Nanobody design against the PRC barrel domain of Leptospira interrogans RimM

The surface covered by this nanobody was a largely hydrophobic stretch of strands and loops, together with a short C-terminal helix, bordered by polar and charged side chains. It belongs to the PRC barrel domain of the ribosome maturation factor RimM from Leptospira interrogans.

Target sequence: KNEFYITDLIGLQAIDESGKKLDWKLKDVQDNPAHPILVFVKENGEEILIPFLQVFVGDLDLEKNTIVLIQPEIWN

Starting nanobody sequence: QVQLVESGGGLVQPGGSLRLSCAASGFGSRRASLKVIGWFRQAPGQGLEAVAAINGKNGRIYYADSVKGRFTISRDNSKNTLYLQMNSLRAEDTAVYYCAAFFNIRGPGRRLDIYWGQGTLVTVSS

The predicted pose of the binder on its target:
């Protein structure tokens, strides 16, 4: 179980597995019984919903303000 | 209720081919739109890996690097069936393969529902 304060996650910069920045920032995290949903916003205002599951989401780094996404192009 | 049923797994020699099918039923909710449909696999002792997927909004197709050029995902909307053609199979392709569909649910709040099939075993061995 990962323990995070939701307010600490808002604004995380999405990066891919190589560390390359995506133009997506974490706007919101929606809780639900099966899994949380990460709500990213693109620079154009479009939202991308990604399930918070290990197959899609790697490490979070609160010091660097980043969140790793795995194969994020699936959702775009 | 959405249901996904995989078929086509089995035992095959290295270099061989298999075609997986995923029969989908129960699509029809007025509030649900398909965001992603694809194939995922889990090898013994490994985590789940996305193999190939189709973005439901724009039709773009994505492959894991390990399968590019060997696997082909396709979809027949008239039959509500997703396929994975697997060629040039290798021992490392041995896994349980799952079909999964991800739906955006319109309404108050944001909701993404995930439906998984039961899985079909693919074993690549001499």
């Amino acid at each position: 179980k990962n323990e995070f304060y939701i307010t600490d996650l808002i604004g995380l910069q999405a990066i891919d597995e190589s560390g390359k920045k995506l133009d997506w920032k974490l706007k919101d995290v929606q809780d639900n019984p099966a899994h949380p949903i990460l709500v990213f916003v693109k620079e154009n205002g479009e939202e991308i919903l990604i399930p918070f599951l290990q197959v899609f989401v790697g490490d979070l780094d609160l010091e660097k303000n980043t969140i790793v996404l795995i194969q994020p192009e699936i959702w775009n | 209720q959405v249901q996904l049923v995989e078929s086509g797994g089995g035992l095959v020699q290295p270099g061989g081919s298999l075609r997986l099918s995923c029969a989908a039923s129960g699509f029809g909710s007025r509030r649900a739109s398909l965001k992603v449909i694809g194939w995922f696999r889990q090898a013994p002792g490994q985590g789940l890996e996305a193999v190939a997927a189709i973005n439901g909004k724009n039709g773009r197709i994505y492959y894991a690097d390990s399968v590019k050029g060997r696997f082909t995902i396709s979809r027949d909307n008239s039959k509500n069936t997703l396929y994975l053609q697997m060629n040039s199979l290798r021992a490392e392709d041995t896994a349980v393969y799952y079909c999964a569909a991800f739906f955006n649910i319109r309404g108050p709040g944001r909701r993404l529902d995930i439906y998984w099939g039961q899985g079909t075993l693919v074993t690549v061995s001499s």

All structures were modelled, and every effect on binding was computed from them, not measured. Residues are numbered sequentially along each chain, without an antibody scheme. Each mutant was made from and compared with the current lead, initially the starting nanobody, and its replacements were carried forward only where stated.

The first mutant combined K35→W in CDR1 with I114→F in CDR3. The lysine had rested on target W75, and the isoleucine on target H35 and P51. Predicted affinity was essentially unchanged. The tryptophan additionally reached target I48 and L49, and the phenylalanine kept the old partners. Losses elsewhere, including binder F40 against target V55, may have offset the added packing.

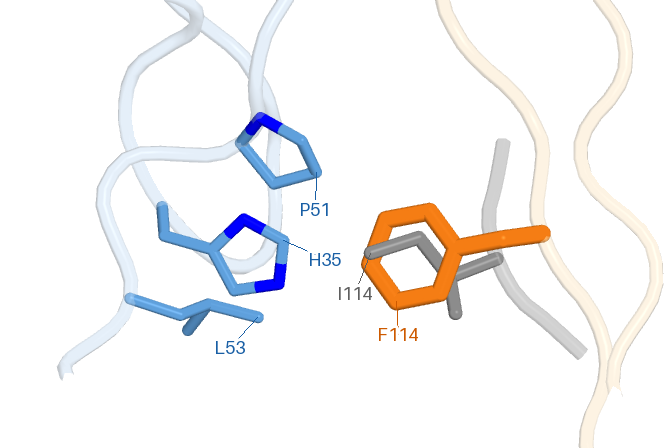
I114→F beside target H35, P51 and L53, with the old side chain gray, the new one orange and target residues blue. The close-ups each come from a single predicted structure, whose polar contacts are dashed; a bond that most other predictions lack is treated as absent in the text.

F102→N replaced a CDR3 ring that lay against target P51, F56 and W75. The calculation disfavored it. No reliable binding arrangement emerged, so new contacts could not be assigned, but a small polar amide was probably a poor substitute for an aromatic ring among these hydrophobic residues.

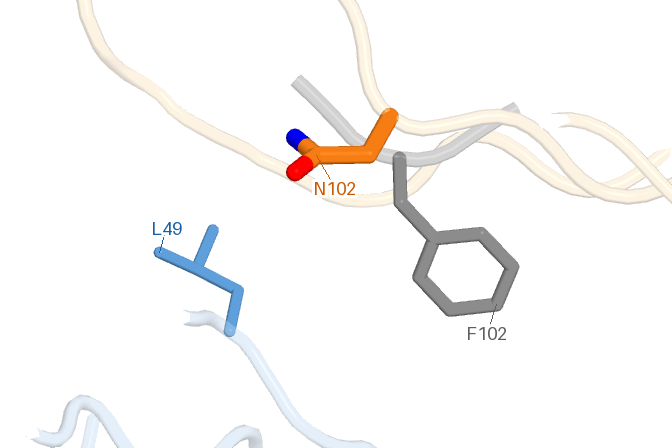
F102→N near target L49, with the old binder overlaid on the new pose.

R111→V changed a CDR3 arginine that only grazed target I37 and L49. Predicted affinity fell. The valine just brushed target L49, and a salt bridge from binder K57 to target E46 disappeared. The sparse local contacts did not explain the result.

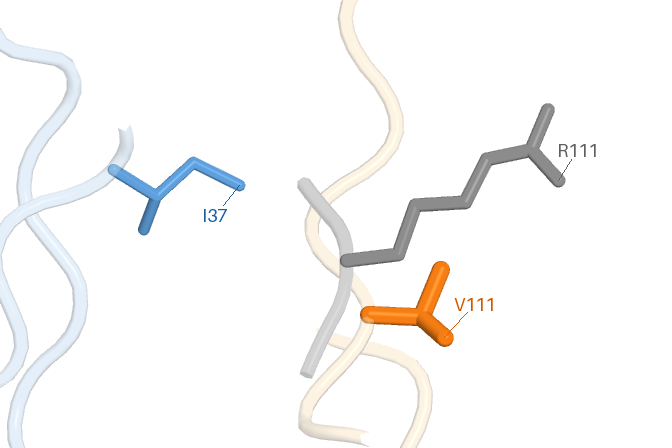
R111→V beside target I37.

R110→H and L112→Q were made together in CDR3. The arginine had formed salt bridges with target D28 and E47 and lain across Q30, V39 and L49, close to the like-charged K27; the leucine had touched target I37 and P51. The calculation showed no clear preference. The histidine hydrogen-bonded to target E47 and the glutamine to the backbone of target L49, perhaps compensating for the lost salt bridges.

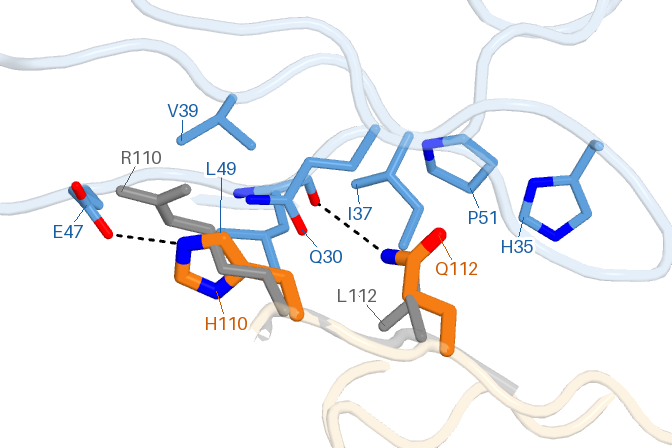
R110→H and L112→Q among target Q30, H35, I37, V39, E47, L49 and P51.

I114→D put an acid where the isoleucine had met target H35 and P51. Predicted affinity rose, and this mutant became the current lead. The aspartate gave up target P51 but stayed against H35 and hydrogen-bonded to it, suggesting that this loop histidine was better served by a polar partner.

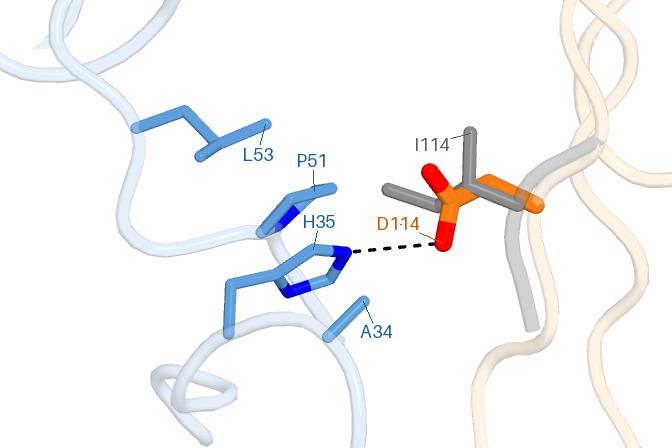
I114→D with target A34, H35, P51 and L53.

D114→S then exchanged that partner of target H35 for a smaller, neutral residue. The mutant was expected to bind about as well, and the aspartate stayed. Serine also hydrogen-bonded to target H35, so the bond probably mattered more than the negative charge.

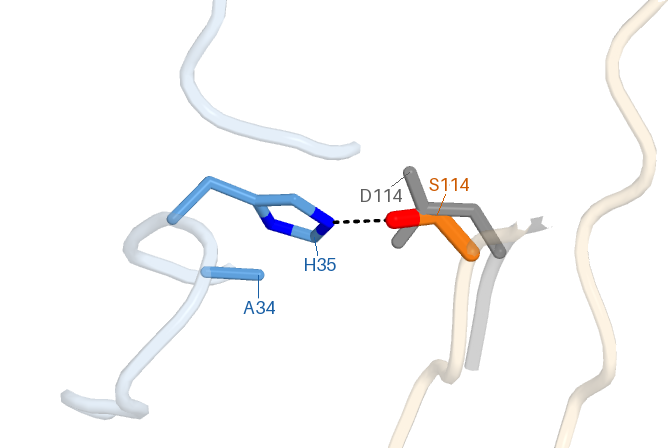
D114→S beside target A34 and H35.

R110→P removed the arginine that paired with target D28 and E47 and covered the neighboring strand residues. Predicted affinity held steady. Proline retained packing against target V39 and L49, while binder Y62 and Y63 gained hydrogen bonds to the target. Either these compensated, or the salt bridges had been worth little.

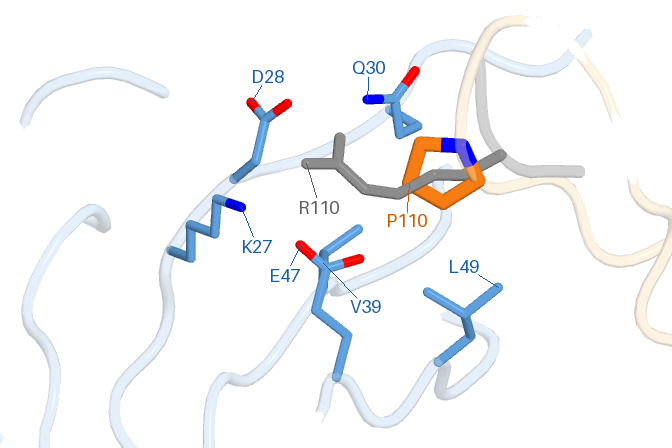
R110→P with target K27, D28, Q30, V39, E47 and L49.

R110→H, now alone, replaced the same salt-bridging arginine. It was neither favored nor disfavored by the calculation. Histidine touched target L49 and hydrogen-bonded to target E47 and, through its own backbone, Q30. A full positive charge appeared dispensable here.

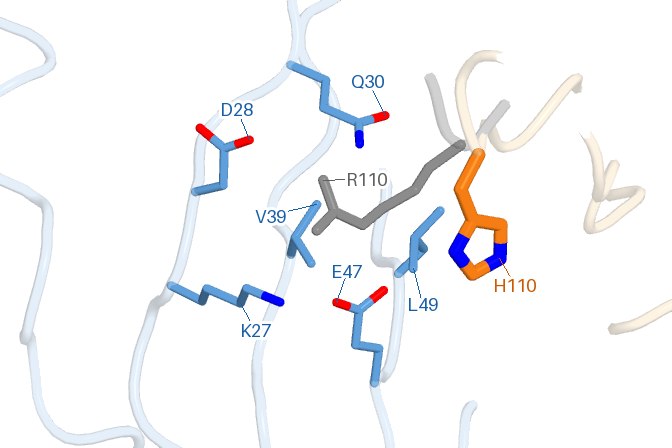
R110→H with target K27, D28, Q30, V39, E47 and L49.

K35→M altered a lysine that, in the current lead, both leaned on target W75 and hydrogen-bonded to its backbone. The mutant was expected to be a weaker binder. Methionine contacted target L49 and W75 but had no donor for that bond, a likely cost. Binder R110 also lost its salt bridge to target D28.

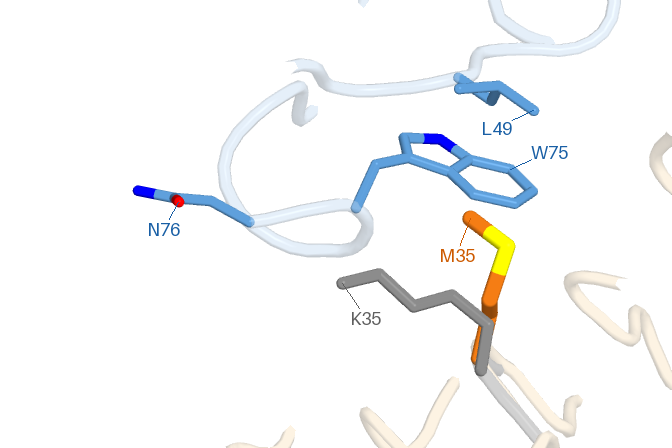
K35→M beside target L49, W75 and N76.

R111→Y placed a ring where the arginine had made glancing contact with target N32, I37 and L49. It was disfavored by the calculation. Tyrosine settled on target P33, while binder R110 lost its packing against target Q30, V39 and L49. Together with the valine result, this hinted that the arginine helped indirectly, perhaps by positioning CDR3.

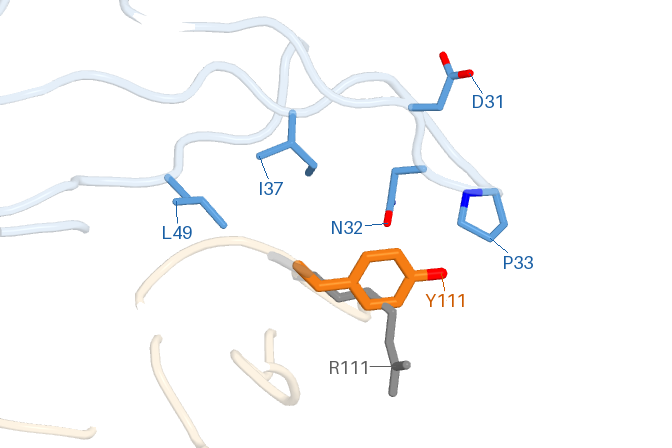
R111→Y among target D31, N32, P33, I37 and L49.

K35→Y again replaced the lysine that touched target W75 and bonded to its backbone. The calculation favored this mutant, which became the current lead. Tyrosine lay against target L49 and W75 and hydrogen-bonded to the backbone of each. It probably succeeded by combining the packing that methionine and tryptophan had offered with backbone bonds they had not made.

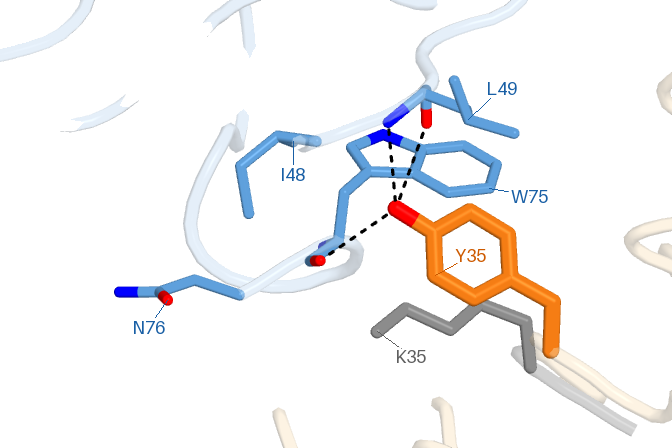
K35→Y with target I48, L49, W75 and N76.

N58→R lengthened a CDR2 residue that by then only skimmed target N76. Predicted affinity stayed about level. The arginine formed a salt bridge with target E46 but also approached target K42, so attraction and repulsion may have cancelled.

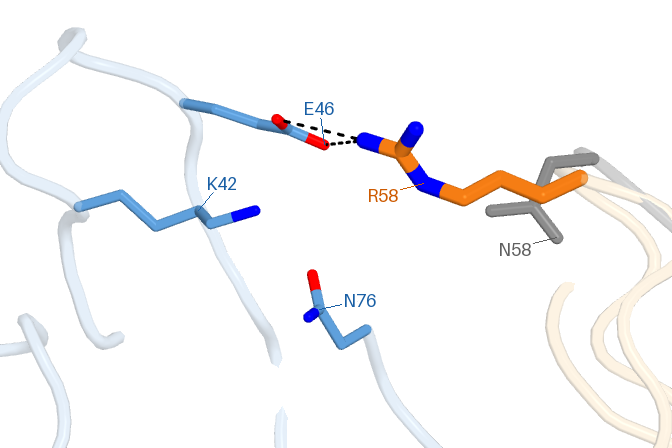
N58→R near target K42, E46 and N76.

Y35→H was paired with R110→P. The tyrosine had engaged target L49 and W75, and the arginine target E47 and L49. Predicted affinity fell sharply. Histidine scarcely reached the tyrosine's partners and lost its backbone bonds, while proline sat against target Q30, V39 and L49. Since proline had been tolerated earlier, the shorter ring at position 35 was the likelier cause.

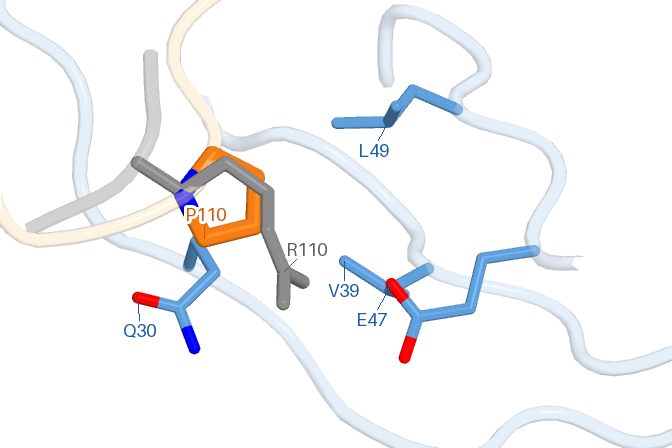
R110→P with target Q30, V39, E47 and L49.

F103→L changed a CDR3 residue with no consistent target partner. The calculation rated it about equal to the current lead. The binder shifted, bringing the leucine lightly against the target around H35. Binder Y35 lost its bonds to the target backbone, while binder F102 and N104 gained contacts, possibly an even trade.

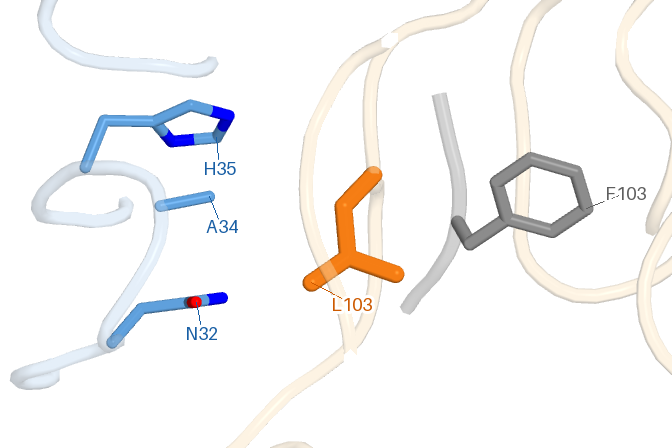
F103→L near target N32, A34 and H35, with the old binder overlaid on the new pose.

R110→P was next made alone in the Y35 background, where the arginine paired with target E47 and touched L49. Predicted affinity was little altered. Proline packed only against target Q30. This tolerance pointed to Y35→H, alone or in combination with proline, as the source of the earlier large drop.

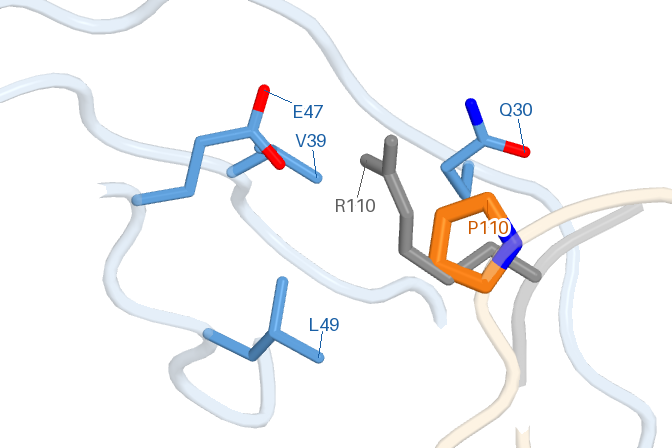
R110→P beside target Q30, V39, E47 and L49.

R60→S and Y62→Q came together in CDR2. The arginine had hydrogen-bonded to the backbone of target N76; the tyrosine had bonded to target Q71 and covered Q71, E73 and I74. The mutant was expected to be a stronger binder and became the current lead. Serine hardly reached target N76, and glutamine kept only the packing on target E73 and I74. These reduced contacts did not explain the gain, and neither replacement could be credited separately.

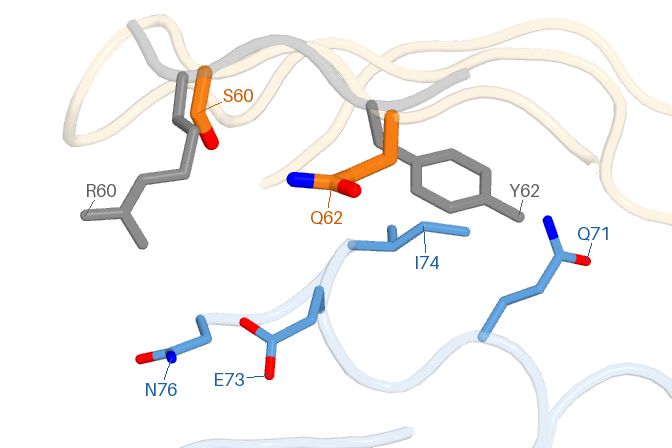
R60→S and Y62→Q with target Q71, E73, I74 and N76.

N104→T was combined with R110→P in CDR3, where the asparagine had grazed target L49 and the arginine had paired with target E47. Predicted affinity fell. Threonine met target P51 and W75, proline had no stable partner, and binder Y35 lost its bonds to the target backbone. The threonine may have disturbed Y35, but it was never tested alone, and F103→L had lost those bonds without penalty.

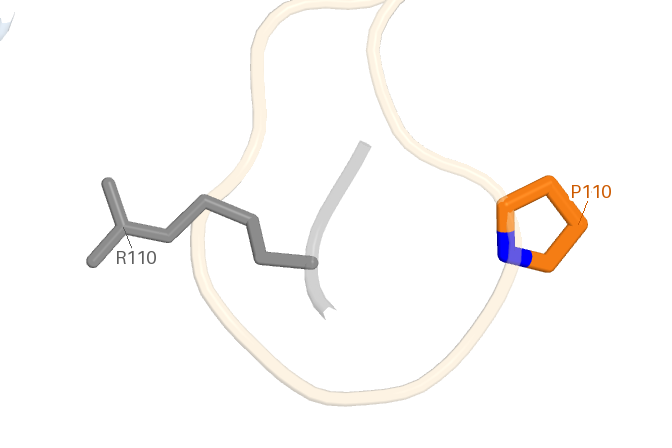
R110→P with the old binder overlaid on the new pose and no target residue near enough to draw.

V36→F in CDR1 accompanied S60→H in CDR2. The valine had nestled against target I74 and W75, while the serine had just brushed target N76. The calculation strongly disfavored the pair. Phenylalanine kept the valine's partners and histidine found no lasting contact, but binder A53 left target I74, and binder Y35 lost part of its hold on target L49 and W75. Crowding by the larger ring was plausible, though its effect was not isolated.

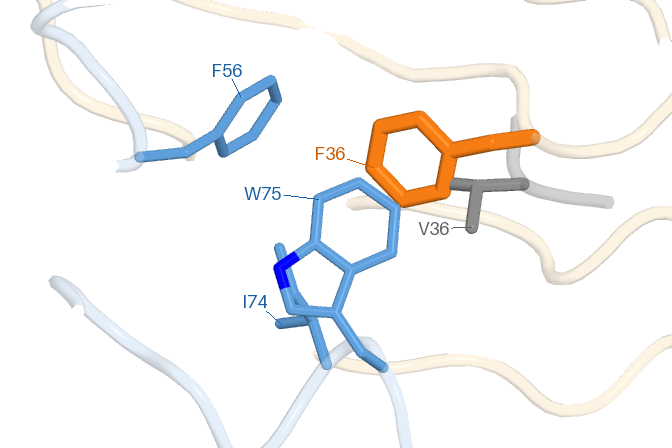
V36→F against target F56, I74 and W75.

N104→E lengthened the CDR3 residue at the fringe of target L49 and made it acidic. Predicted affinity rose, and the replacement was kept. Glutamate packed against target L49, as binder L112 now did too, and binder R110 gained contact with target V39. With no new salt bridge, closer packing over the strands seemed a better explanation than charge.

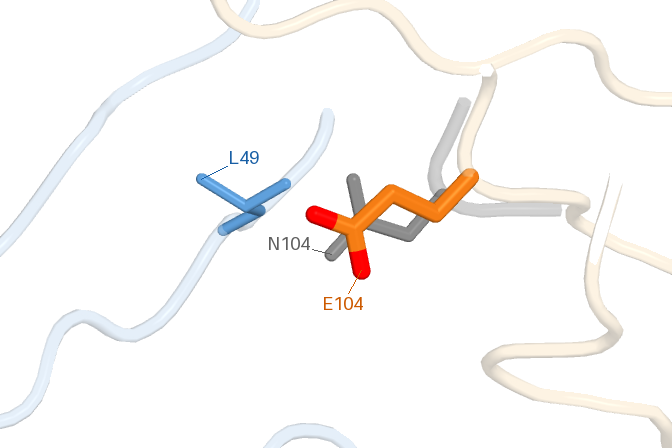
N104→E beside target L49.

That mutant was the best design overall. It carried K35→Y, R60→S, Y62→Q, N104→E and I114→D, had a confidently modelled interface, and was expected to be a far stronger binder than the starting nanobody.

Final nanobody sequence: QVQLVESGGGLVQPGGSLRLSCAASGFGSRRASLYVIGWFRQAPGQGLEAVAAINGKNGSIQYADSVKGRFTISRDNSKNTLYLQMNSLRAEDTAVYYCAAFFEIRGPGRRLDDYWGQGTLVTVSS

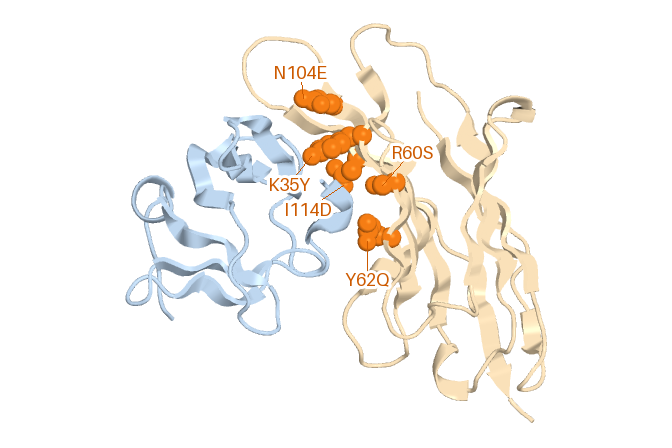
The final complex, with the target pale blue, the binder pale orange and side chains that differ from the start as orange spheres.

The predictions favored a hydrophobic center supported by well-placed hydrogen bonds. They preferred an aromatic ring at binder position 102, against target P51, F56 and W75, and tyrosine at 35, where it could both pack on target L49 and W75 and bond to their backbone. Binder V36 and A53 covered the target helix, framework F40 and L48 covered target V55, and binder L112 lay over target I37, L49 and P51, although none was tested alone.

Around that center, the calculation favored a small hydrogen-bonding residue at binder position 114 facing target H35, glutamate at 104 against target L49, and serine with glutamine at 60 and 62. Binder position 110 tolerated histidine or proline despite the arginine's many contacts, whereas the lightly engaged R111 was best retained. The predictions argued against a small polar residue at 102, methionine or histidine at 35 and, less certainly, threonine at 104 or a bulky ring at 36.